The binder covers a largely helical patch on an anti-sigma factor antagonist from Geobacteraceae, where nonpolar side chains lie beside lysines and an arginine. It is a nanobody of 113 residues, numbered sequentially along its chain rather than by an antibody scheme. All structures and binding outcomes here are computed, not measured.

Target sequence: MKIETLTERGALVVVVTGRLDAVTAPAYVERLREELAGGARRLVMDCSGLEYVSSAGLRAILLVSKDLTRIGGTEVYCGLQQQAMEIFKMSGFASIIQIHDTRDAALQSLSQAPPDFSQKQETG

Starting nanobody: QVQLQESGGGLVQPGGSLRLSCAASGTIVSDSLMGWYRQAPGKERELVASIFDFGGIYYAESVEGRFTISRDNVKNTLYLQMNSLKPEDTAMYYCRDILDDSWGQGTQVTVSS

This is the structural model for those sequences.
């Protein structure tokens, strides 16, 4: 698994390539936590090279989503391949996040009002 | 070892309400991706609602606005409040710790006049 980052239009673009599974999940969490500690708050998760996500991989994704939510950040996803989309759908995650076909569409969505609108957050 | 036990099902008239409970042990509900599934006779099991440890909530379109998923961290219990019940909601309802792939035994909900 490889993670590359660049800054574009005020967002951190995170390019994930390869497999996200029990072996690679710790490195994913560590790298994303470093970026959040460095101040990243608006993330585009470019998954166009993400070929496989296991249950452990999704757990890692959700852990970072929890961290980002806690600090008031936002994330959008793009380029999900079929296998990764299936695991996102099976958990309900696909229905509570923004997913775009391309990086450009994802970046455009972050320059607008927050997405609504078809999900509820737990009110505690 | 995760163990989940559902309760609160029963027979109710259309328009009525039920509250399902899922008592959990071997997992912490507030730290887990928890969900309610249902299976009507002759159909596949479908996700009805899920709640993420970070607070995000998913509802199937067929139940949105009528059902509410919640949890009680002190009792380590997952809930599904079902309002405005319809005959189409008749199914066996299951609690699941989704990423652990652990299921309860289910509780029957029957909506009939």
């Amino acid at each position: 698994m490889k993670i590359e980052t660049l800054t574009e239009r005020g967002a951190l673009v995170v390019v994930v390539t390869g497999r996200l599974d029990a072996v690679t999940a710790p490195a994913y969490v560590e790298r994303l936590r470093e970026e959040l500690a460095g101040g990243a708050r608006r993330l585009v998760m470019d998954c166009s090279g993400l070929e496989y996500v296991s249950s452990a991989g999704l757990r890692a994704i959700l852990l970072v989503s929890k961290d980002l939510t806690r600090i008031g950040g936002t994330e959008v996803y793009c380029g999900l391949q079929q296998q990764a989309m299936e695991i996102f759908k099976m958990s309900g995650f696909a229905s509570i996040i923004q997913i775009h076909d391309t990086r450009d569409a994802a970046l455009q969505s972050l320059s607008q009002a927050p997405p609504d609108f078809s999900q509820k957050q737990e009110t505690g | 070892q995760v163990q989940l036990q559902e309760s609160g099902g029963g027979l109710v008239q259309p328009g009525g309400s039920l509250r399902l409970s899922c008592a959990a042990s071997g997992t912490i509900v507030s730290d887990s991706l928890m969900g309610w599934y249902r299976q009507a006779p002759g159909k596949e099991r479908e996700l009805v609602a899920s709640i993420f440890d970070f607070g995000g909530i998913y509802y199937a379109e067929s139940v949105e606005g009528r059902f509410t998923i919640s949890r009680d961290n002190v009792k380590n219990t997952l809930y599904l409040q079902m309002n405005s019940l319809k005959p189409e909601d008749t199914a066996m309802y299951y609690c699941r710790d989704i990423l652990d792939d652990s299921w309860g035994q289910g509780t029957q909900v029957t909506v009939s006049s």

At the start, the binder's CDR2 loop lies across the target's Leu62, Phe93 and Ile96, with CDR1 and CDR3 alongside. CDR2 and the framework residue Arg71 also reach the target's tail at Lys120 to Glu122. Every replacement is in the binder, and each variant is built from the best design so far and compared with it.

The first variant changes phenylalanine 52 to tryptophan and phenylalanine 54 to leucine, both in CDR2. Phe52 rests on the target's Leu62, Gly92, Phe93 and Ile96, and Phe54 on its Ser65, Lys66, Phe93 and Ile96. With these replacements, the binder is predicted to hold the target less firmly. No reliable pose emerges; the larger tryptophan may crowd the site.

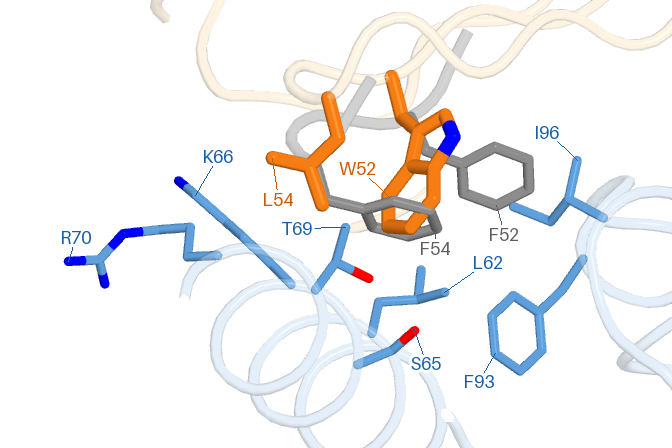
Tryptophan 52 and leucine 54 near the target's Leu62, Phe93 and Ile96, with old side chains gray, new ones orange and target residues blue. Throughout, dashed lines are the polar contacts of just the one model drawn; some don't hold up in repeat predictions, and the text doesn't count them.

Next, phenylalanine 54 to leucine is tested alone, removing the ring beside the target's Lys66 and Phe93. The computed verdict is neutral for binding, and the starting design stays. The binder adopts a different pose, with Leu54 against the target's Arg59 and Leu62. This suggests that tryptophan, alone or in combination, caused the previous loss.

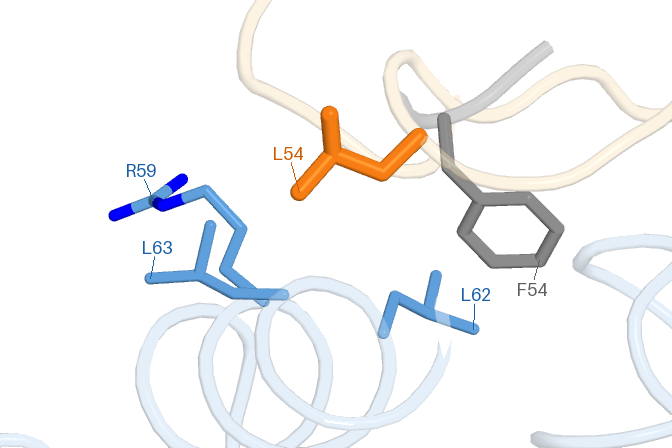
Leucine 54 with the target's Arg59, Leu62 and Leu63, the old binder overlaid on the new pose.

Leucine 33 to glutamine, in CDR1, is paired with phenylalanine 52 to aspartate. Both original residues touch the target's Leu62. The pair appears detrimental to predicted binding. The pose becomes uncertain, perhaps because burying a charged carboxylate against nonpolar residues is costly.

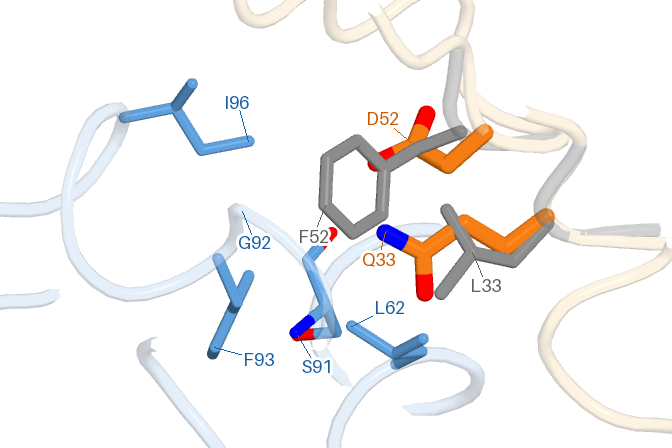
Glutamine 33 and aspartate 52, overlaid on the earlier pose, near the target's Leu62 and Phe93.

Glycine 55 to threonine and glycine 56 to phenylalanine add side chains to CDR2. Gly55 makes a backbone hydrogen bond with the target's Glu122, while Gly56 grazes its Ile96 and Lys120. Against the best design so far, predicted binding is essentially unchanged, and neither replacement is kept. In a shifted pose, Phe56 covers the target's Ser65, Lys66, Phe93 and Ile96, and the binder's Asp31 gains a backbone hydrogen bond to Arg59. However, Thr55 only brushes Ile96, and Phe52 leaves Gly92, Phe93 and Ile96, so gains and losses may cancel.

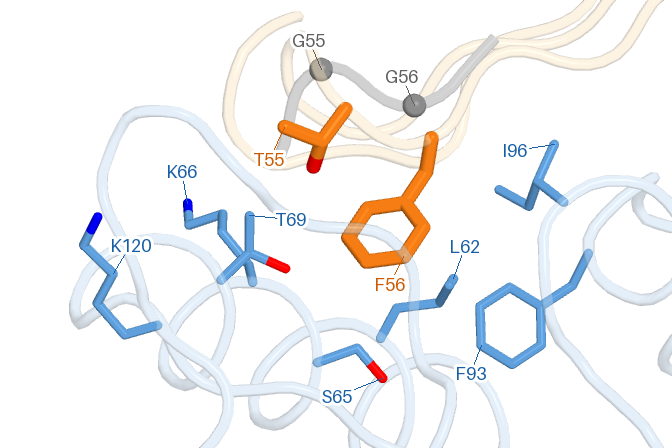
Threonine 55 and phenylalanine 56 near the target's Lys66, Phe93 and Ile96.

Phenylalanine 54 to tyrosine adds a hydroxyl to the ring lying on the target's Phe93 and Ile96. Predicted affinity diminishes. No dependable pose is found, and the hydroxyl may lack room or a hydrogen-bonding partner.

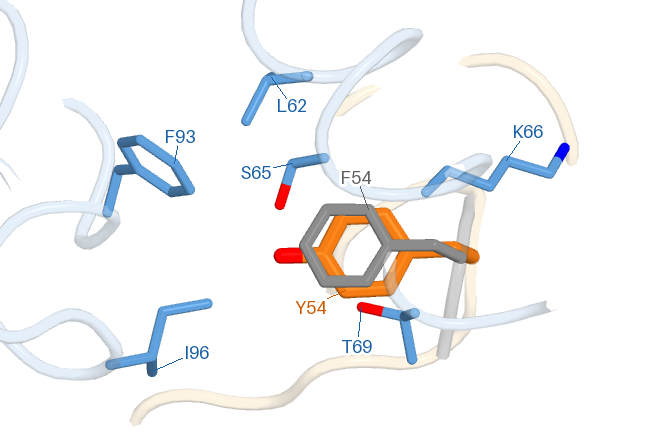
Tyrosine 54 near the target's Lys66, Phe93 and Ile96.

Leucine 33 to phenylalanine comes with tyrosine 59 to leucine. Leu33 touches the target's Leu62, whereas Tyr59, in CDR2, has no steady contact. Relative to the best design so far, this variant is expected to bind worse. Its placement is unresolved; a rigid ring at 33 may fit poorly, or losing Tyr59 may disturb the nanobody itself.

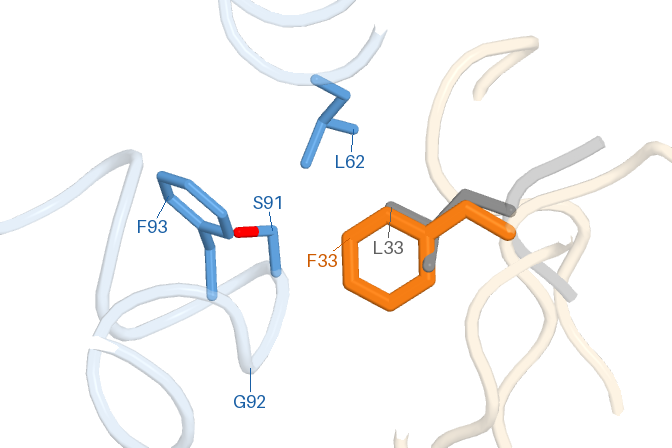
Phenylalanine 33 near the target's Leu62, Ser91 and Phe93.

Phenylalanine 52 to tyrosine is combined with aspartate 100 to serine. Phe52 sits among the target's Leu62, Phe93 and Ile96, and Asp100, in CDR3, just reaches its Arg59. With both changes, the modelled binder grips less firmly. No clear pose results, and either an ill-fitting hydroxyl or a lost attraction to the arginine could be responsible.

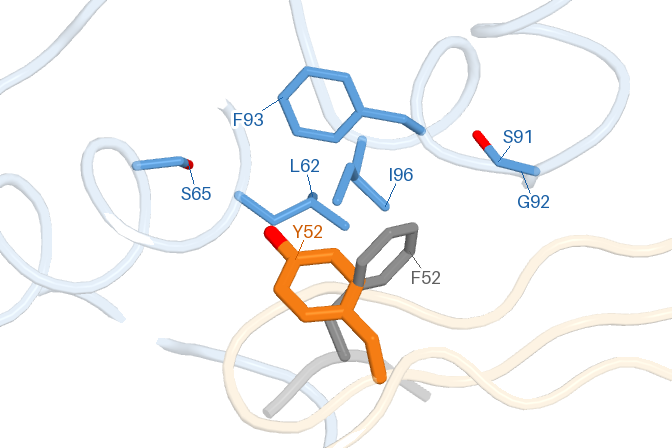
Tyrosine 52 near the target's Leu62, Gly92, Phe93 and Ile96.

Glycine 55 to histidine alters the residue whose backbone bonds to the target's Glu122. The change is computed to destabilize binding. With no trustworthy pose, contacts offer no explanation. Threonine was tolerated here alongside Phe56, so glycine is not indispensable.

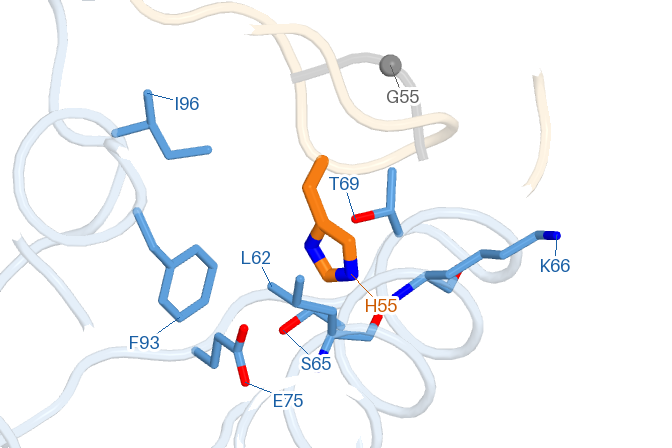
Histidine 55, overlaid on the earlier pose, near the target's Lys66, Thr69 and Ile96.

Leucine 33 to phenylalanine returns, now with tyrosine 58 to tryptophan. Leu33 meets the target's Leu62, and Tyr58, in CDR2, lies on its Gly92 and Ser95. The combination appears harmful to predicted binding. The model settles on no pose. Both variants carrying Phe33 lose ground, which casts suspicion on that ring without isolating it.

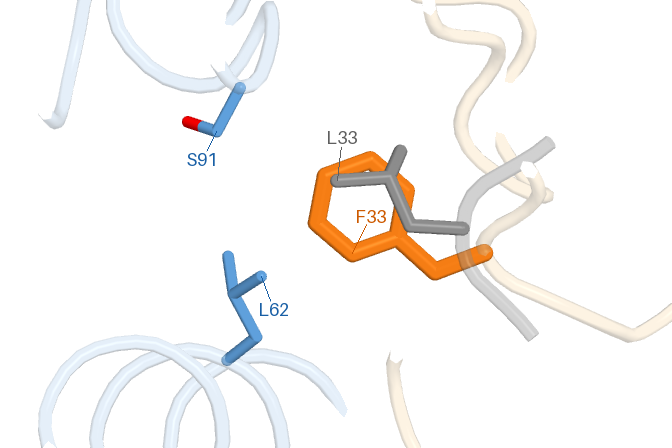
Phenylalanine 33 beside the target's Leu62 and Ser91.

Serine 50 to alanine and aspartate 53 to leucine remove polar groups from CDR2. Ser50 hydrogen-bonds to the backbone of the target's Ser91, and Asp53 lightly touches its Leu62 and Lys66. The pair is predicted to make a poorer binder than the best design so far. The pose is uncertain, plausibly because alanine has no hydroxyl and leucine no charge to complement the lysine.

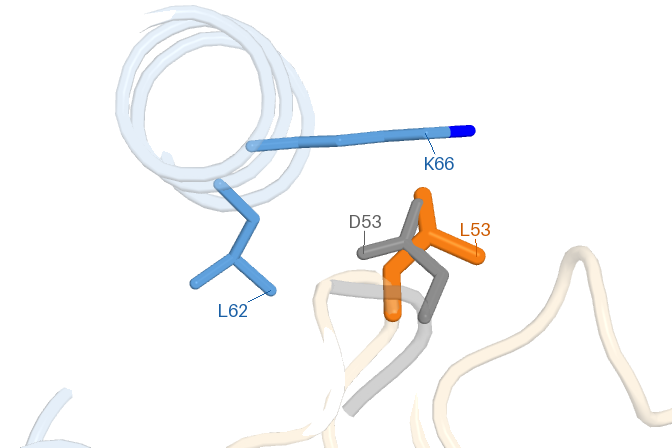
Leucine 53, overlaid on the earlier pose, beside the target's Leu62 and Lys66.

Serine 50 to arginine and phenylalanine 54 to tryptophan enlarge the residues at the target's Ser91 backbone and its Phe93 and Ile96 patch, respectively. Computed affinity falls. No convincing pose remains, and either side chain may be too large.

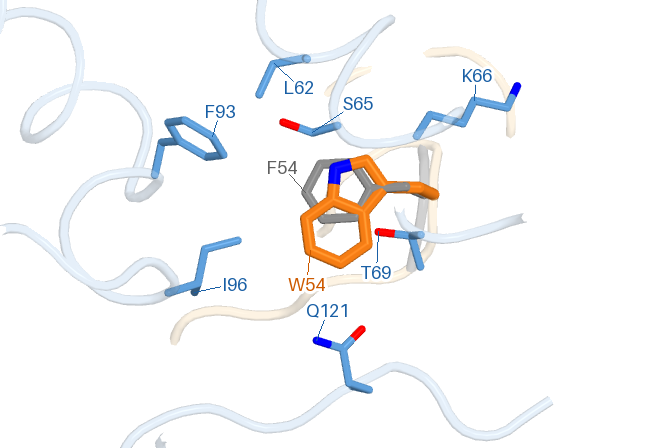
Tryptophan 54, overlaid on the earlier pose, near the target's Lys66, Phe93 and Ile96.

Phenylalanine 52 to asparagine is joined by leucine 99 to phenylalanine. Phe52 contacts the target's Leu62, Gly92, Phe93 and Ile96, while Leu99, in CDR3, lies on its Leu58 and Arg59. This variant is expected to bind far better, and it becomes the best design so far. The pose shifts, and Asn52 hydrogen-bonds to the target's Ser91 backbone, while the binder's Ser50 switches to the backbone of Met90. Phe99 spans the target's Leu58, Arg59 and Leu62. Elsewhere, the binder's framework Leu47 gains Met90, Phe54 gains Leu62, and Tyr58 no longer rests on Gly92 and Ser95.

The two replacements may cooperate, with a small amide satisfying the target's backbone while a new ring supplies nonpolar contact. Unlike the aspartate tried earlier, asparagine is neutral and can donate a hydrogen bond. Neither replacement is tested alone, so the credit belongs to the pair.

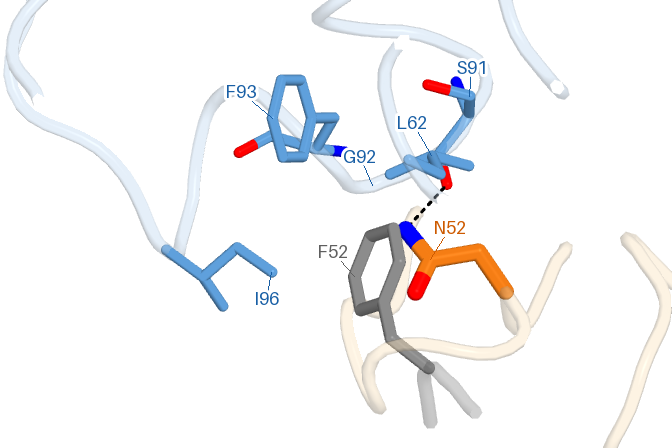
Asparagine 52 near the target's Leu62, Ser91 and Gly92.

Leucine 33 to proline changes a residue that now rests on the target's Ser91. With proline, the binder is predicted to hold the target much less firmly. No reliable pose survives. Proline restricts the backbone and lacks an amide hydrogen, so it may distort the end of CDR1.

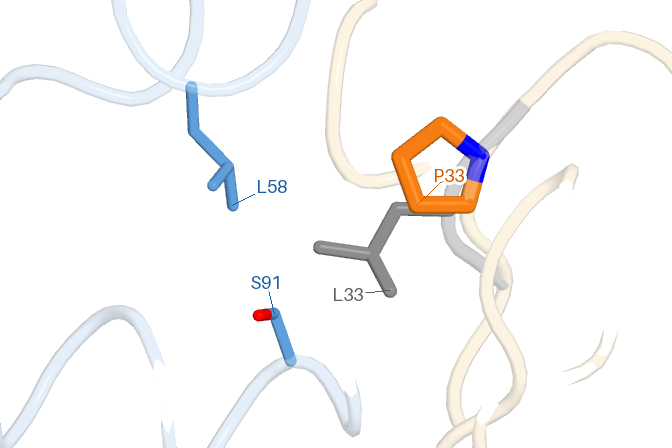
Proline 33, overlaid on the earlier pose, near the target's Leu58 and Ser91.

Phenylalanine 54 to aspartate and phenylalanine 99 to asparagine replace rings that share the target's Leu62. Phe54 also covers its Ser65, Lys66, Phe93 and Ile96, and Phe99 its Leu58 and Arg59. The computed verdict is strongly destabilizing for binding. The pose is lost, probably because short polar side chains cover these nonpolar surfaces poorly.

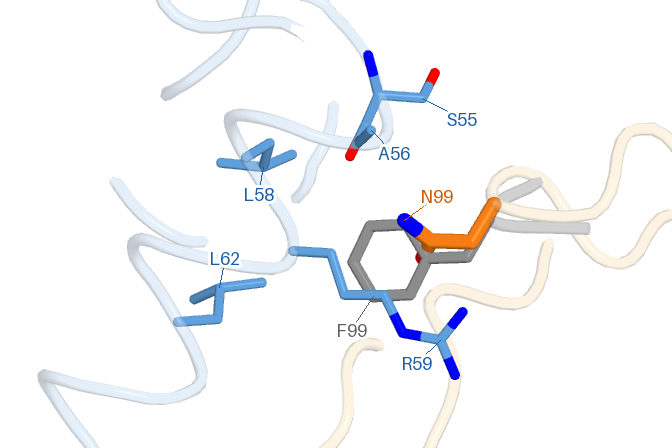
Asparagine 99, overlaid on the earlier pose, near the target's Leu58, Arg59 and Leu62.

Serine 30 to glutamate accompanies serine 50 to threonine. Ser30, in CDR1, has no steady contact, and Ser50 bonds to the target's Met90 backbone. The pair appears beneficial to predicted binding, and both are carried forward. Thr50 keeps the hydrogen bond and Glu30 makes no lasting contact, so the contacts do not explain the gain. Threonine's methyl might steady the hydroxyl, or glutamate might suit the target's nearby positive charges.

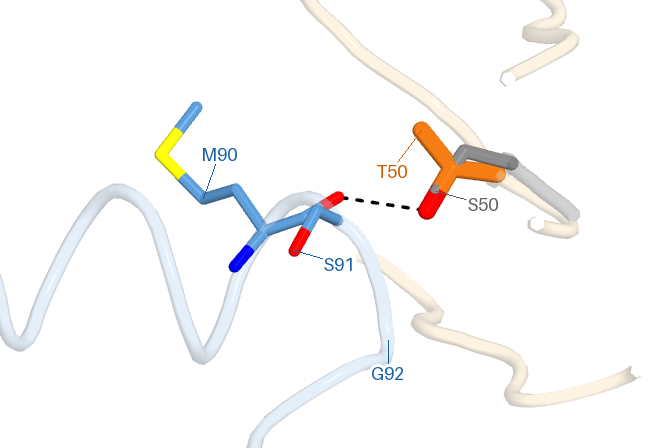
Threonine 50 beside the target's Met90, Ser91 and Gly92.

Threonine 50 to isoleucine is tested with isoleucine 57 to threonine. Thr50 bonds to the target's Met90 backbone, while Ile57, in CDR2, now only skims its Gly92 and Ser95. Against the best design so far, the variant is predicted to be a far poorer binder. It has no settled pose. Isoleucine branches like threonine but lacks the hydroxyl, so a lost hydrogen bond is plausible, though Thr57 may contribute.

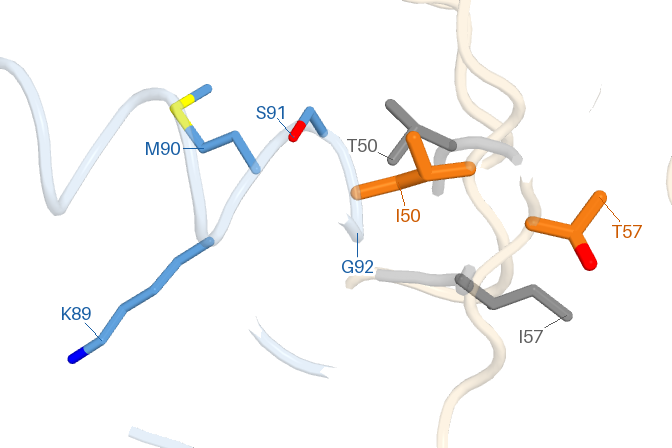
Isoleucine 50 and threonine 57 near the target's Lys89, Met90, Ser91 and Gly92.

Phenylalanine 54 to leucine is revisited, with the ring now on the target's Leu62, Ser65, Lys66, Phe93 and Ile96. Predicted affinity improves, and the replacement is kept. Leu54 retains all these partners except Ser65, and the binder's Asn52 gains contact with Leu62. The smaller side chain may let CDR2 settle closer. The same replacement was neutral in the starting design, so its value depends on the rest of the binder.

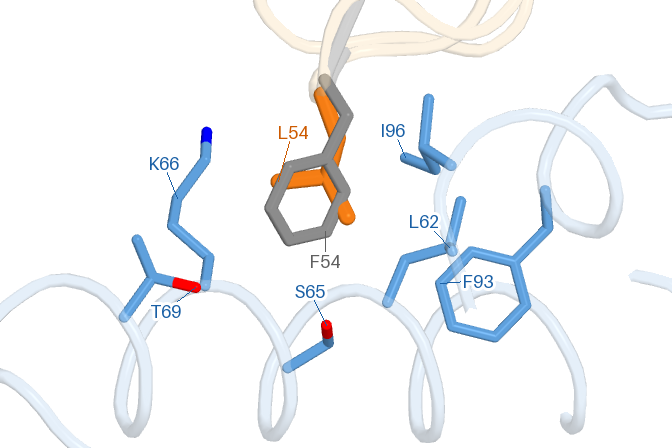
Leucine 54 among the target's Leu62, Lys66, Phe93 and Ile96.

Tyrosine 58 to tryptophan is paired with phenylalanine 99 to valine. Tyr58 now lies on the target's Lys89 and Met90, and Phe99 on its Leu58, Arg59 and Leu62. Relative to the best design so far, this variant is expected to bind far worse. Trp58 keeps the tyrosine's partners, but Val99 reaches only Arg59. Uncovering the two leucines is the likelier cause, although an effect of tryptophan cannot be excluded.

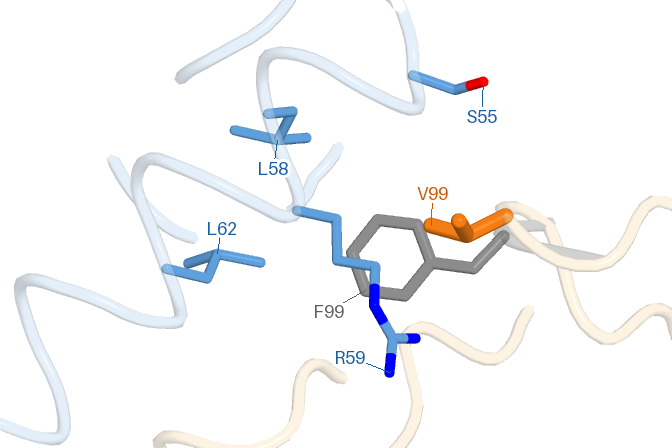
Valine 99 near the target's Leu58, Arg59 and Leu62.

The best design overall carries serine 30 to glutamate, serine 50 to threonine, phenylalanine 52 to asparagine, phenylalanine 54 to leucine and leucine 99 to phenylalanine. It is predicted to bind far better than the starting nanobody, with a confidently modelled interface.

Final nanobody: QVQLQESGGGLVQPGGSLRLSCAASGTIVEDSLMGWYRQAPGKERELVATINDLGGIYYAESVEGRFTISRDNVKNTLYLQMNSLKPEDTAMYYCRDIFDDSWGQGTQVTVSS

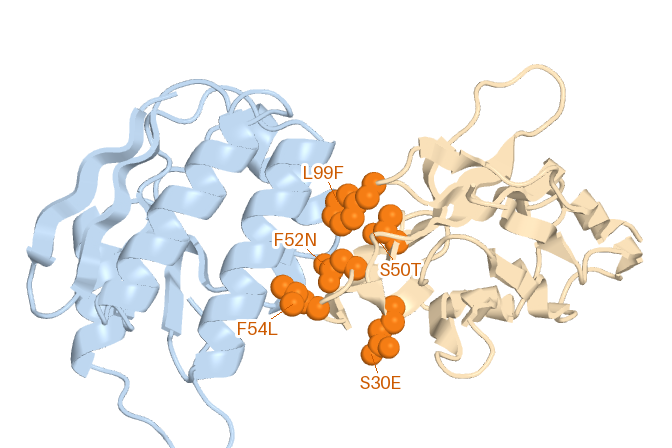
The whole final complex, with the target pale blue, the binder pale orange and side chains that differ from the start as orange spheres.

The predictions favor nonpolar cover around the target's Leu62: a large side chain such as phenylalanine at binder position 99, reaching Leu58 and Arg59, and leucine at 54, reaching Phe93 and Ile96. They also favor small, neutral hydrogen-bond donors, threonine at 50 and asparagine at 52, facing the backbone of the target's Met90 and Ser91. Around this core, the binder's Asp53 forms a salt bridge with Lys66, Leu33 rests on Ser91, Leu47 on Met90, and Tyr58 on Lys89 and Met90.

The same predictions argue against proline at 33, histidine at 55 and tyrosine at 54. Less certainly, because these changes come in pairs, they disfavor losing the hydroxyl at 50, placing larger rings or aspartate at 52 or 54, and shortening the side chain at 99.